Mutating a nanobody against a Chryseobacterium Tox-MPTase4 protein

The target was a Tox-MPTase4 domain-containing protein from Chryseobacterium, possibly just one domain of it. The site combined a largely helical surface with the N-terminal loop.

Target sequence: MFLRYDATELTVQHEVWHIDDFKKLGFDEYHNTPNWKLEELVWERVWKQKNRWTQEEIIDSYKYYKTECGRQGADYKIVEELEKLIK

Starting nanobody: EVQLVESGGGQVETGGSLRLSCQASGSISNIRMMAWFRQRPGKEREFVATIFILLGVTTYGSSVKGRFTISRDNAKSTVYLQMNSLKPEDTAVYYCYAKPRGGYSWGQGTQVTVSS

Co-folded model of the target and the binder:
């Protein structure tokens, strides 16, 4: 089974933004862009629209972005107010 | 790790149809998108079709739009390429592609030959 998880409004919007980026970049550029960077582009939109989402959704999205950066040895854009909530 | 196995290739006459399958296995629960590419003799690999798994959104290369349809069967972990109105220029090795969370995978390819 390809996909099994509960979708939230942010989960759906997250994937819409990846689709938008794919359509804008095209396959070659999207494929050659590191996954942490693709997730950063989406994270920036989540944070820019932070009043739209619950705190739980924002924290989950931020943790996901941080994890992808860590997996690939990349620095992430720190948001201090979220770091305090995670600690 | 995602493994991809293509099947359904073969020889068909101009105007005919074929259906390719790509079965995914391994760590497949987080695959964002799957796609078909093809490599015609002497050419670089080119985009054919994409499906984004969560929402089922599809896109197509201009040379196949209206003739090919990508689809998925989530329960079977399989993506299909229905190829109709085949032309000799569709002759190629067709490759399945998956982009999971960390990386990507290509299948081994399946040959499609369209005779005049």
């Amino acid at each position: 089974m390809f996909l099994r998880y509960d979708a939230t409004e942010l989960t759906v919007q997250h994937e819409v933004w990846h689709i938008d980026d794919f359509k804008k970049l095209g396959f070659d550029e999207y494929h050659n862009t590191p996954n942490w960077k693709l997730e950063e582009l989406v994270w920036e939109r989540v944070w820019k629209q932070k009043n739209r989402w619950t705190q739980e959704e924002i924290i989950d999205s931020y943790k996901y972005y941080k994890t992808e950066c860590g997996r690939q040895g990349a620095d992430y854009k720190i948001v201090e107010e979220l770091e305090k909530l995670i600690k | 790790e995602v493994q991809l196995v293509e099947s359904g290739g073969g020889q068909v006459e101009t105007g005919g149809s074929l259906r390719l399958s790509c079965q995914a296995s391994g760590s497949i629960s987080n695959i964002r998108m799957m796609a078909w590419f093809r490599q015609r003799p002497g050419k670089e690999r080119e985009f054919v079709a994409t499906i984004f798994i969560l929402l089922g959104v599809t896109t197509y290369g201009s040379s196949v739009k209206g003739r090919f349809t990508i689809s998925r069967d989530n329960a079977k972990s399989t993506v299909y390429l229905q190829m109709n109105s085949l032309k000799p220029e569709d002759t190629a090795v067709y490759y399945c592609y998956a982009k999971p969370r960390g990386g990507y995978s290509w299948g081994q390819g399946t040959q499609v030959t369209v005779s005049s």

Numbering is sequential along each chain, without an antibody scheme, and all mutations are in the nanobody. The structures and binding effects, however plausible, were computed and never measured. Each mutant was built on and compared with the working design, the best one up to that point.

1. T50L/R101Q changed a CDR2 threonine resting on target F22 and a CDR3 arginine that formed a salt bridge with target E68, near the like-charged R71. Predicted affinity hardly moved, and neither mutation was kept. L50 still touched F22, while Q101 hydrogen-bonded to E68. Relief from repulsion may have offset the lost bridge.

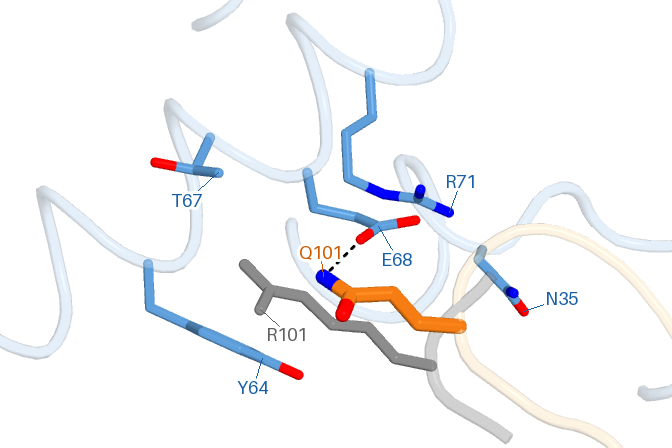
R101Q near target E68 and R71, with the old side chain gray, the new one orange and target residues blue. Only one of the repeated predictions is pictured each time, with dashes for its possible hydrogen bonds; the text counts only contacts that most of the models share.

2. V57H replaced a CDR2 valine lying against target I19. The calculation was indifferent, so valine stayed. Histidine reached target K23 as well, apparently without a net benefit.

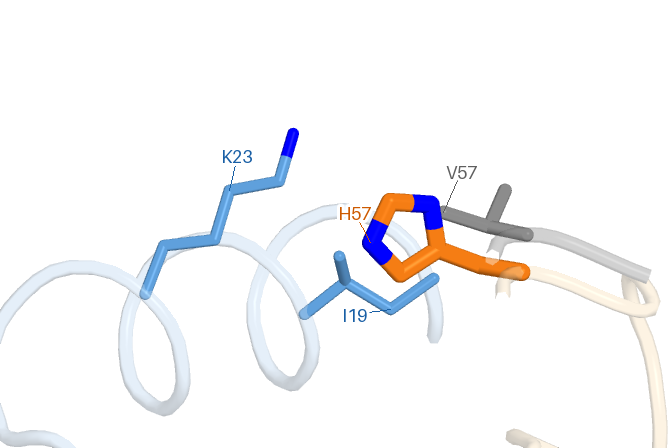
V57H beside target I19 and K23.

3. M33W/G102D altered a CDR1 methionine on target F22 and a CDR3 glycine that grazed target R71. The pair was disfavored by the calculation. No reliable binding pose emerged, so contacts could not explain why.

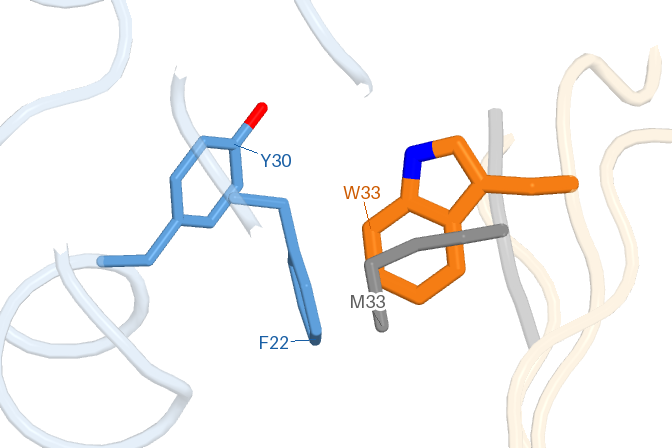
M33W with target F22 and Y30.

4. M33F/L54A changed the same methionine and a CDR2 leucine against target E15. Predicted affinity was lower. F33 touched target F22 and Y30, and A54 met Y5, but binder K99 lost its packing on Y30. The ring may have displaced that lysine, or alanine may have covered too little surface.

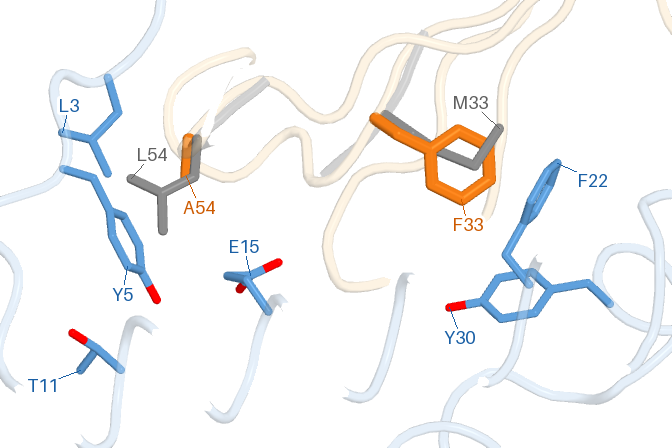
M33F/L54A among target Y5, E15, F22 and Y30.

5. T50H/I53R replaced CDR2 residues touching target F22 and F2, respectively. This was predicted to destabilize the complex severely. The mutant could not be placed with confidence, though polar or charged groups plausibly suited those aromatic surfaces poorly.

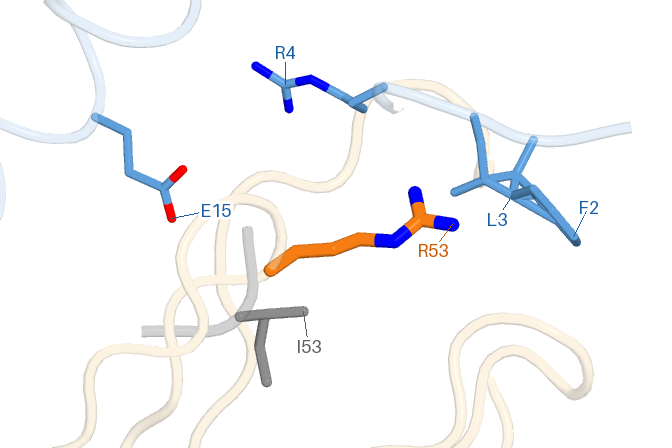
I53R near target F2, L3, R4 and E15.

6. L54Y/G102N changed the leucine on target E15 and the glycine near target R71. Predicted affinity was essentially level, and the working design stood. Y54 hydrogen-bonded to target T11 and the Y5 backbone, and N102 to target Q72. The new bonds may only have repaid the cost of shedding water.

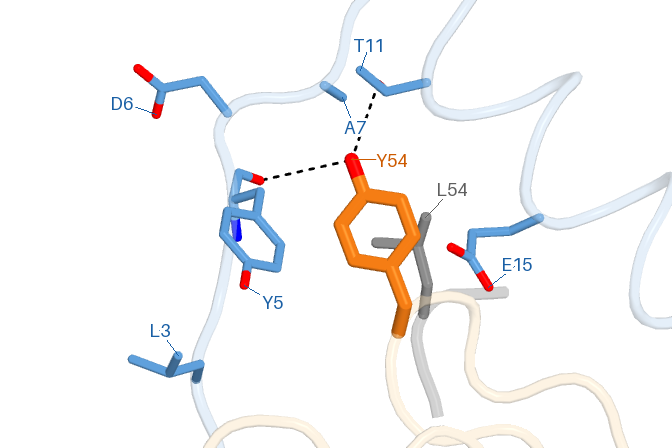
L54Y with target Y5, T11 and E15.

7. I31M/F52S altered a CDR1 isoleucine brushing target F2 and a CDR2 phenylalanine against target I19 and F22. The calculation strongly disfavored it. No dependable pose was found. Losing the ring from a hydrophobic patch seemed the likelier cause, but it was not tested alone.

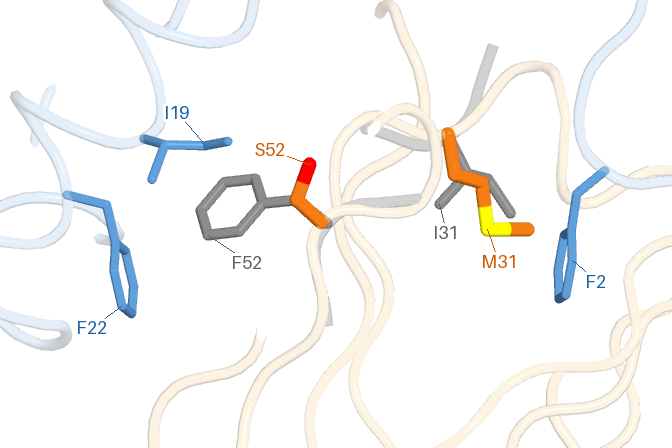
F52S/I31M laid onto the earlier pose, with target F2, I19 and F22.

8. T50L/K99Q changed the threonine on target F22 and a CDR3 lysine on target Y30. Predicted affinity came out lower. L50 kept its contact, but Q99 only skimmed the target, and binder R101 lost its salt bridge to E68. Since T50L had been tolerated in mutant 1, suspicion fell on the shorter, neutral glutamine.

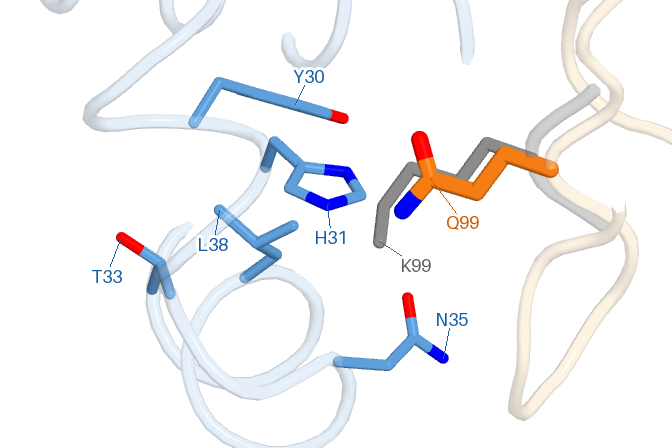
K99Q near target Y30, N35 and L38.

9. L54H/Y97F replaced the leucine on target E15 and a CDR3 tyrosine that packed against target F27 and H31 and hydrogen-bonded to H31. The pair was predicted to destabilize the complex. Phenylalanine lacks the hydroxyl for that bond, but with no trustworthy pose the cause remained open.

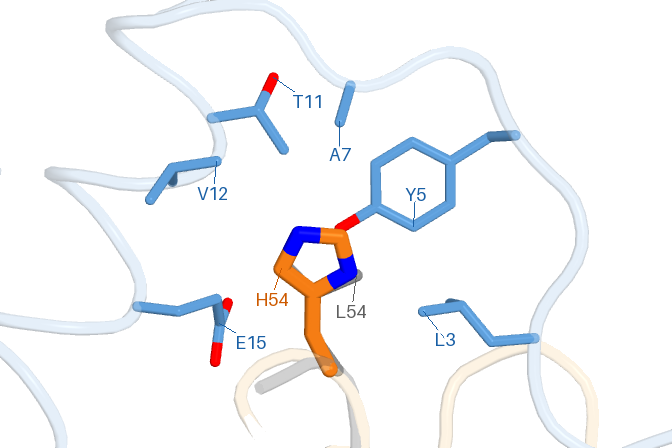
L54H laid onto the earlier pose, near target Y5, V12 and E15.

10. K99R changed only the lysine on target Y30. Predicted affinity was higher, and this became the working design. Arginine hydrogen-bonded to the backbone of target Y30, H31 and T33, and to N35. Its guanidinium group probably suited the carbonyls at this helix end, offering a spread of donors that neither lysine nor glutamine could match.

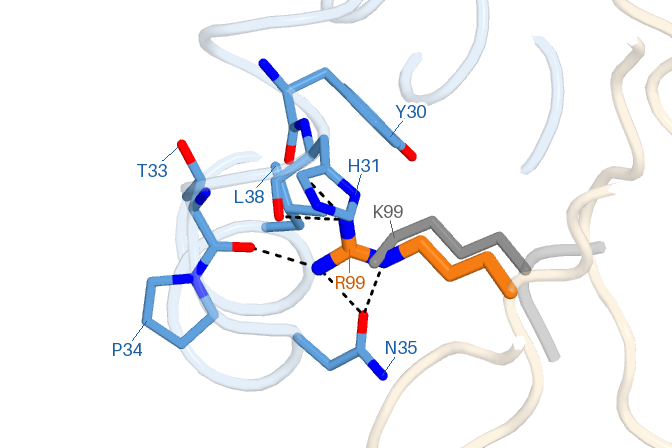
K99R with target Y30, H31, T33 and N35.

11. I28V shortened a CDR1 isoleucine touching target M1. It made no appreciable difference to the calculation and was dropped. Valine contacted both M1 and F2 on the target, suggesting that isoleucine's extra carbon was dispensable.

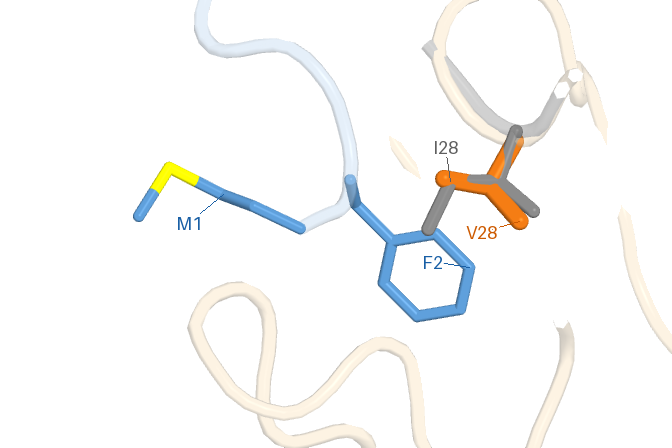
I28V beside target M1 and F2.

12. L54F/L55M changed adjacent CDR2 leucines, the first then touching target L3, Y5 and E15, the second E15. The mutant was disfavored by the calculation. F54 lay against target R4 and E15, while M55 moved to V12 and I19. These shifted contacts offered no clear explanation.

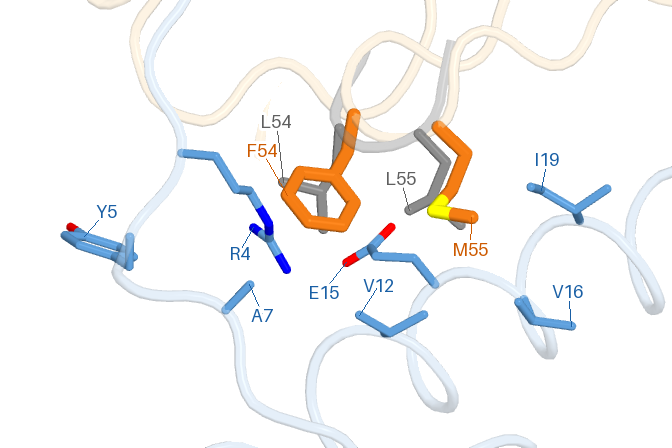
L54F/L55M among target R4, V12, E15 and I19.

13. I28L/I31V replaced CDR1 isoleucines on target M1 and F2. Predicted affinity was much the same, and both isoleucines stayed. Neither new residue held a steady contact, and binder N74 lost its backbone hydrogen bond to F2. The flexible target terminus may have contributed less than its contacts suggested.

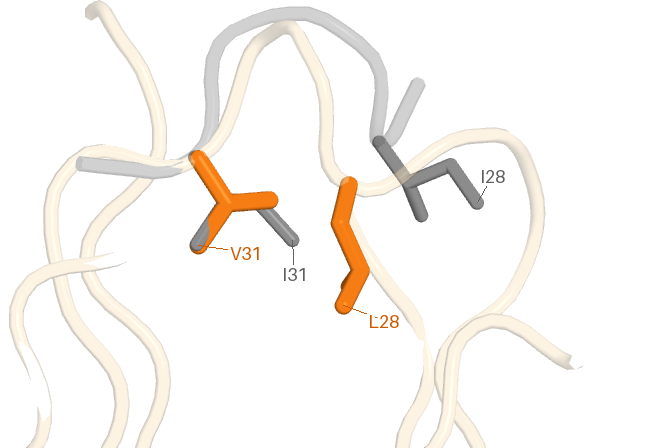
I28L/I31V, with the old binder laid onto the new pose and no target residue close enough to draw.

14. I28T/V57W altered the isoleucine on target M1 and the valine on target I19. The calculation favored the pair, and both were carried forward. T28 hydrogen-bonded to the M1 backbone, while W57 spread across target I19, F22 and K23. The indole probably covered that helix face better than valine or histidine had, although either mutation could have supplied the gain.

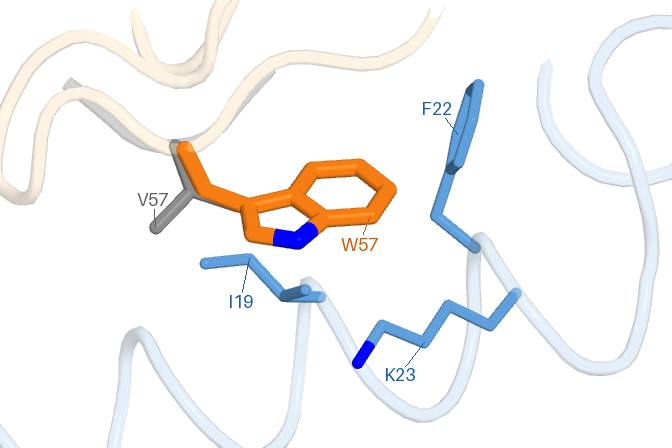
V57W with target I19, F22 and K23.

15. L55V/Y104L changed a leucine then contacting target E15, V16 and I19, and a CDR3 tyrosine on target H31. The predicted effect was negligible, so neither was adopted. V55 touched only E15, adding a hydrogen bond through its own backbone, and L104 scarcely reached H31. Both positions appeared to tolerate less bulk.

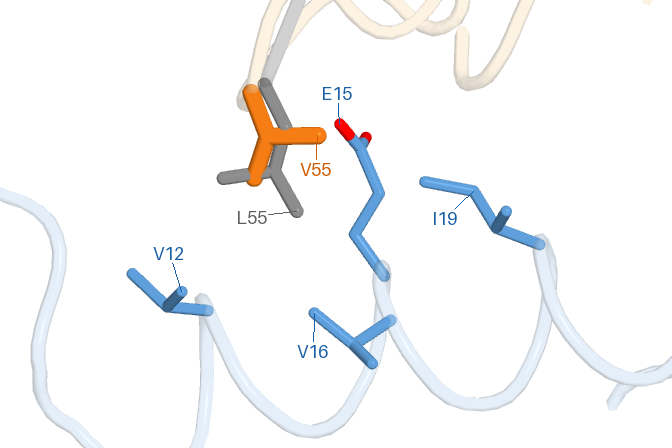
L55V near target E15, V16 and I19.

16. P100S/G102S replaced CDR3 residues whose backbones hydrogen-bonded to target N35 and E68, respectively. This was predicted to stabilize the complex and became the working design. S100 kept the N35 bond and binder R101 added another from its backbone, while S102 only grazed the target. A change in loop shape seemed a likelier reason than serine side-chain contacts.

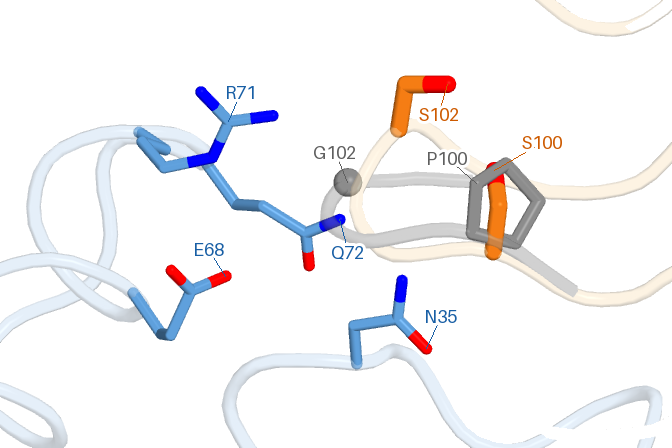
P100S/G102S near target N35, E68 and R71.

17. L54I/Y97V changed the leucine on target E15 and the tyrosine on target F27 and H31. Predicted affinity was far lower. I54 still touched E15, but V97 made no lasting contact, and binder R99 lost its bond to the H31 backbone. Removing the tyrosine probably undermined this patch, though the two mutations were not separated.

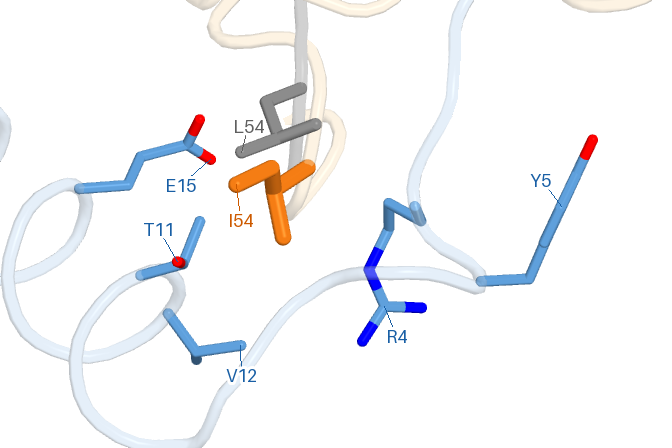
L54I with target Y5, V12 and E15.

The best design was mutant 16, carrying I28T/V57W/K99R/P100S/G102S. Its interface was modelled with confidence, and its predicted affinity was far higher than that of the starting nanobody.

Final nanobody: EVQLVESGGGQVETGGSLRLSCQASGSTSNIRMMAWFRQRPGKEREFVATIFILLGWTTYGSSVKGRFTISRDNAKSTVYLQMNSLKPEDTAVYYCYARSRSGYSWGQGTQVTVSS

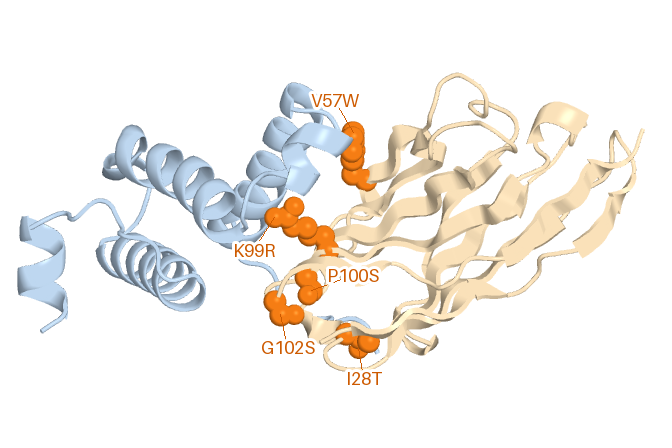
The final complex, with the target pale blue, the binder pale orange and the mutated side chains as orange spheres.

For this target, the predictions favored arginine at binder position 99, donating hydrogen bonds to the target backbone around Y30 to T33 and to N35. That was the only gain isolated to one mutation. They also favored aromatic cover, with binder F52 and W57 over target I19 and F22, and binder Y97 on target F27 and H31. Binder R32 formed salt bridges with target E15 and E39 but was never varied. Small hydroxyl-bearing residues were favored at 28, alongside W57, and as a pair at 100 and 102.

The changes to avoid, all inferred from double mutants, were shrinking F52, replacing Y97, putting glutamine at 99, putting an aromatic ring at 33, and combining histidine at 50 with arginine at 53. No mutant that replaced L54 was favored, and extra contacts alone did not reliably raise predicted affinity.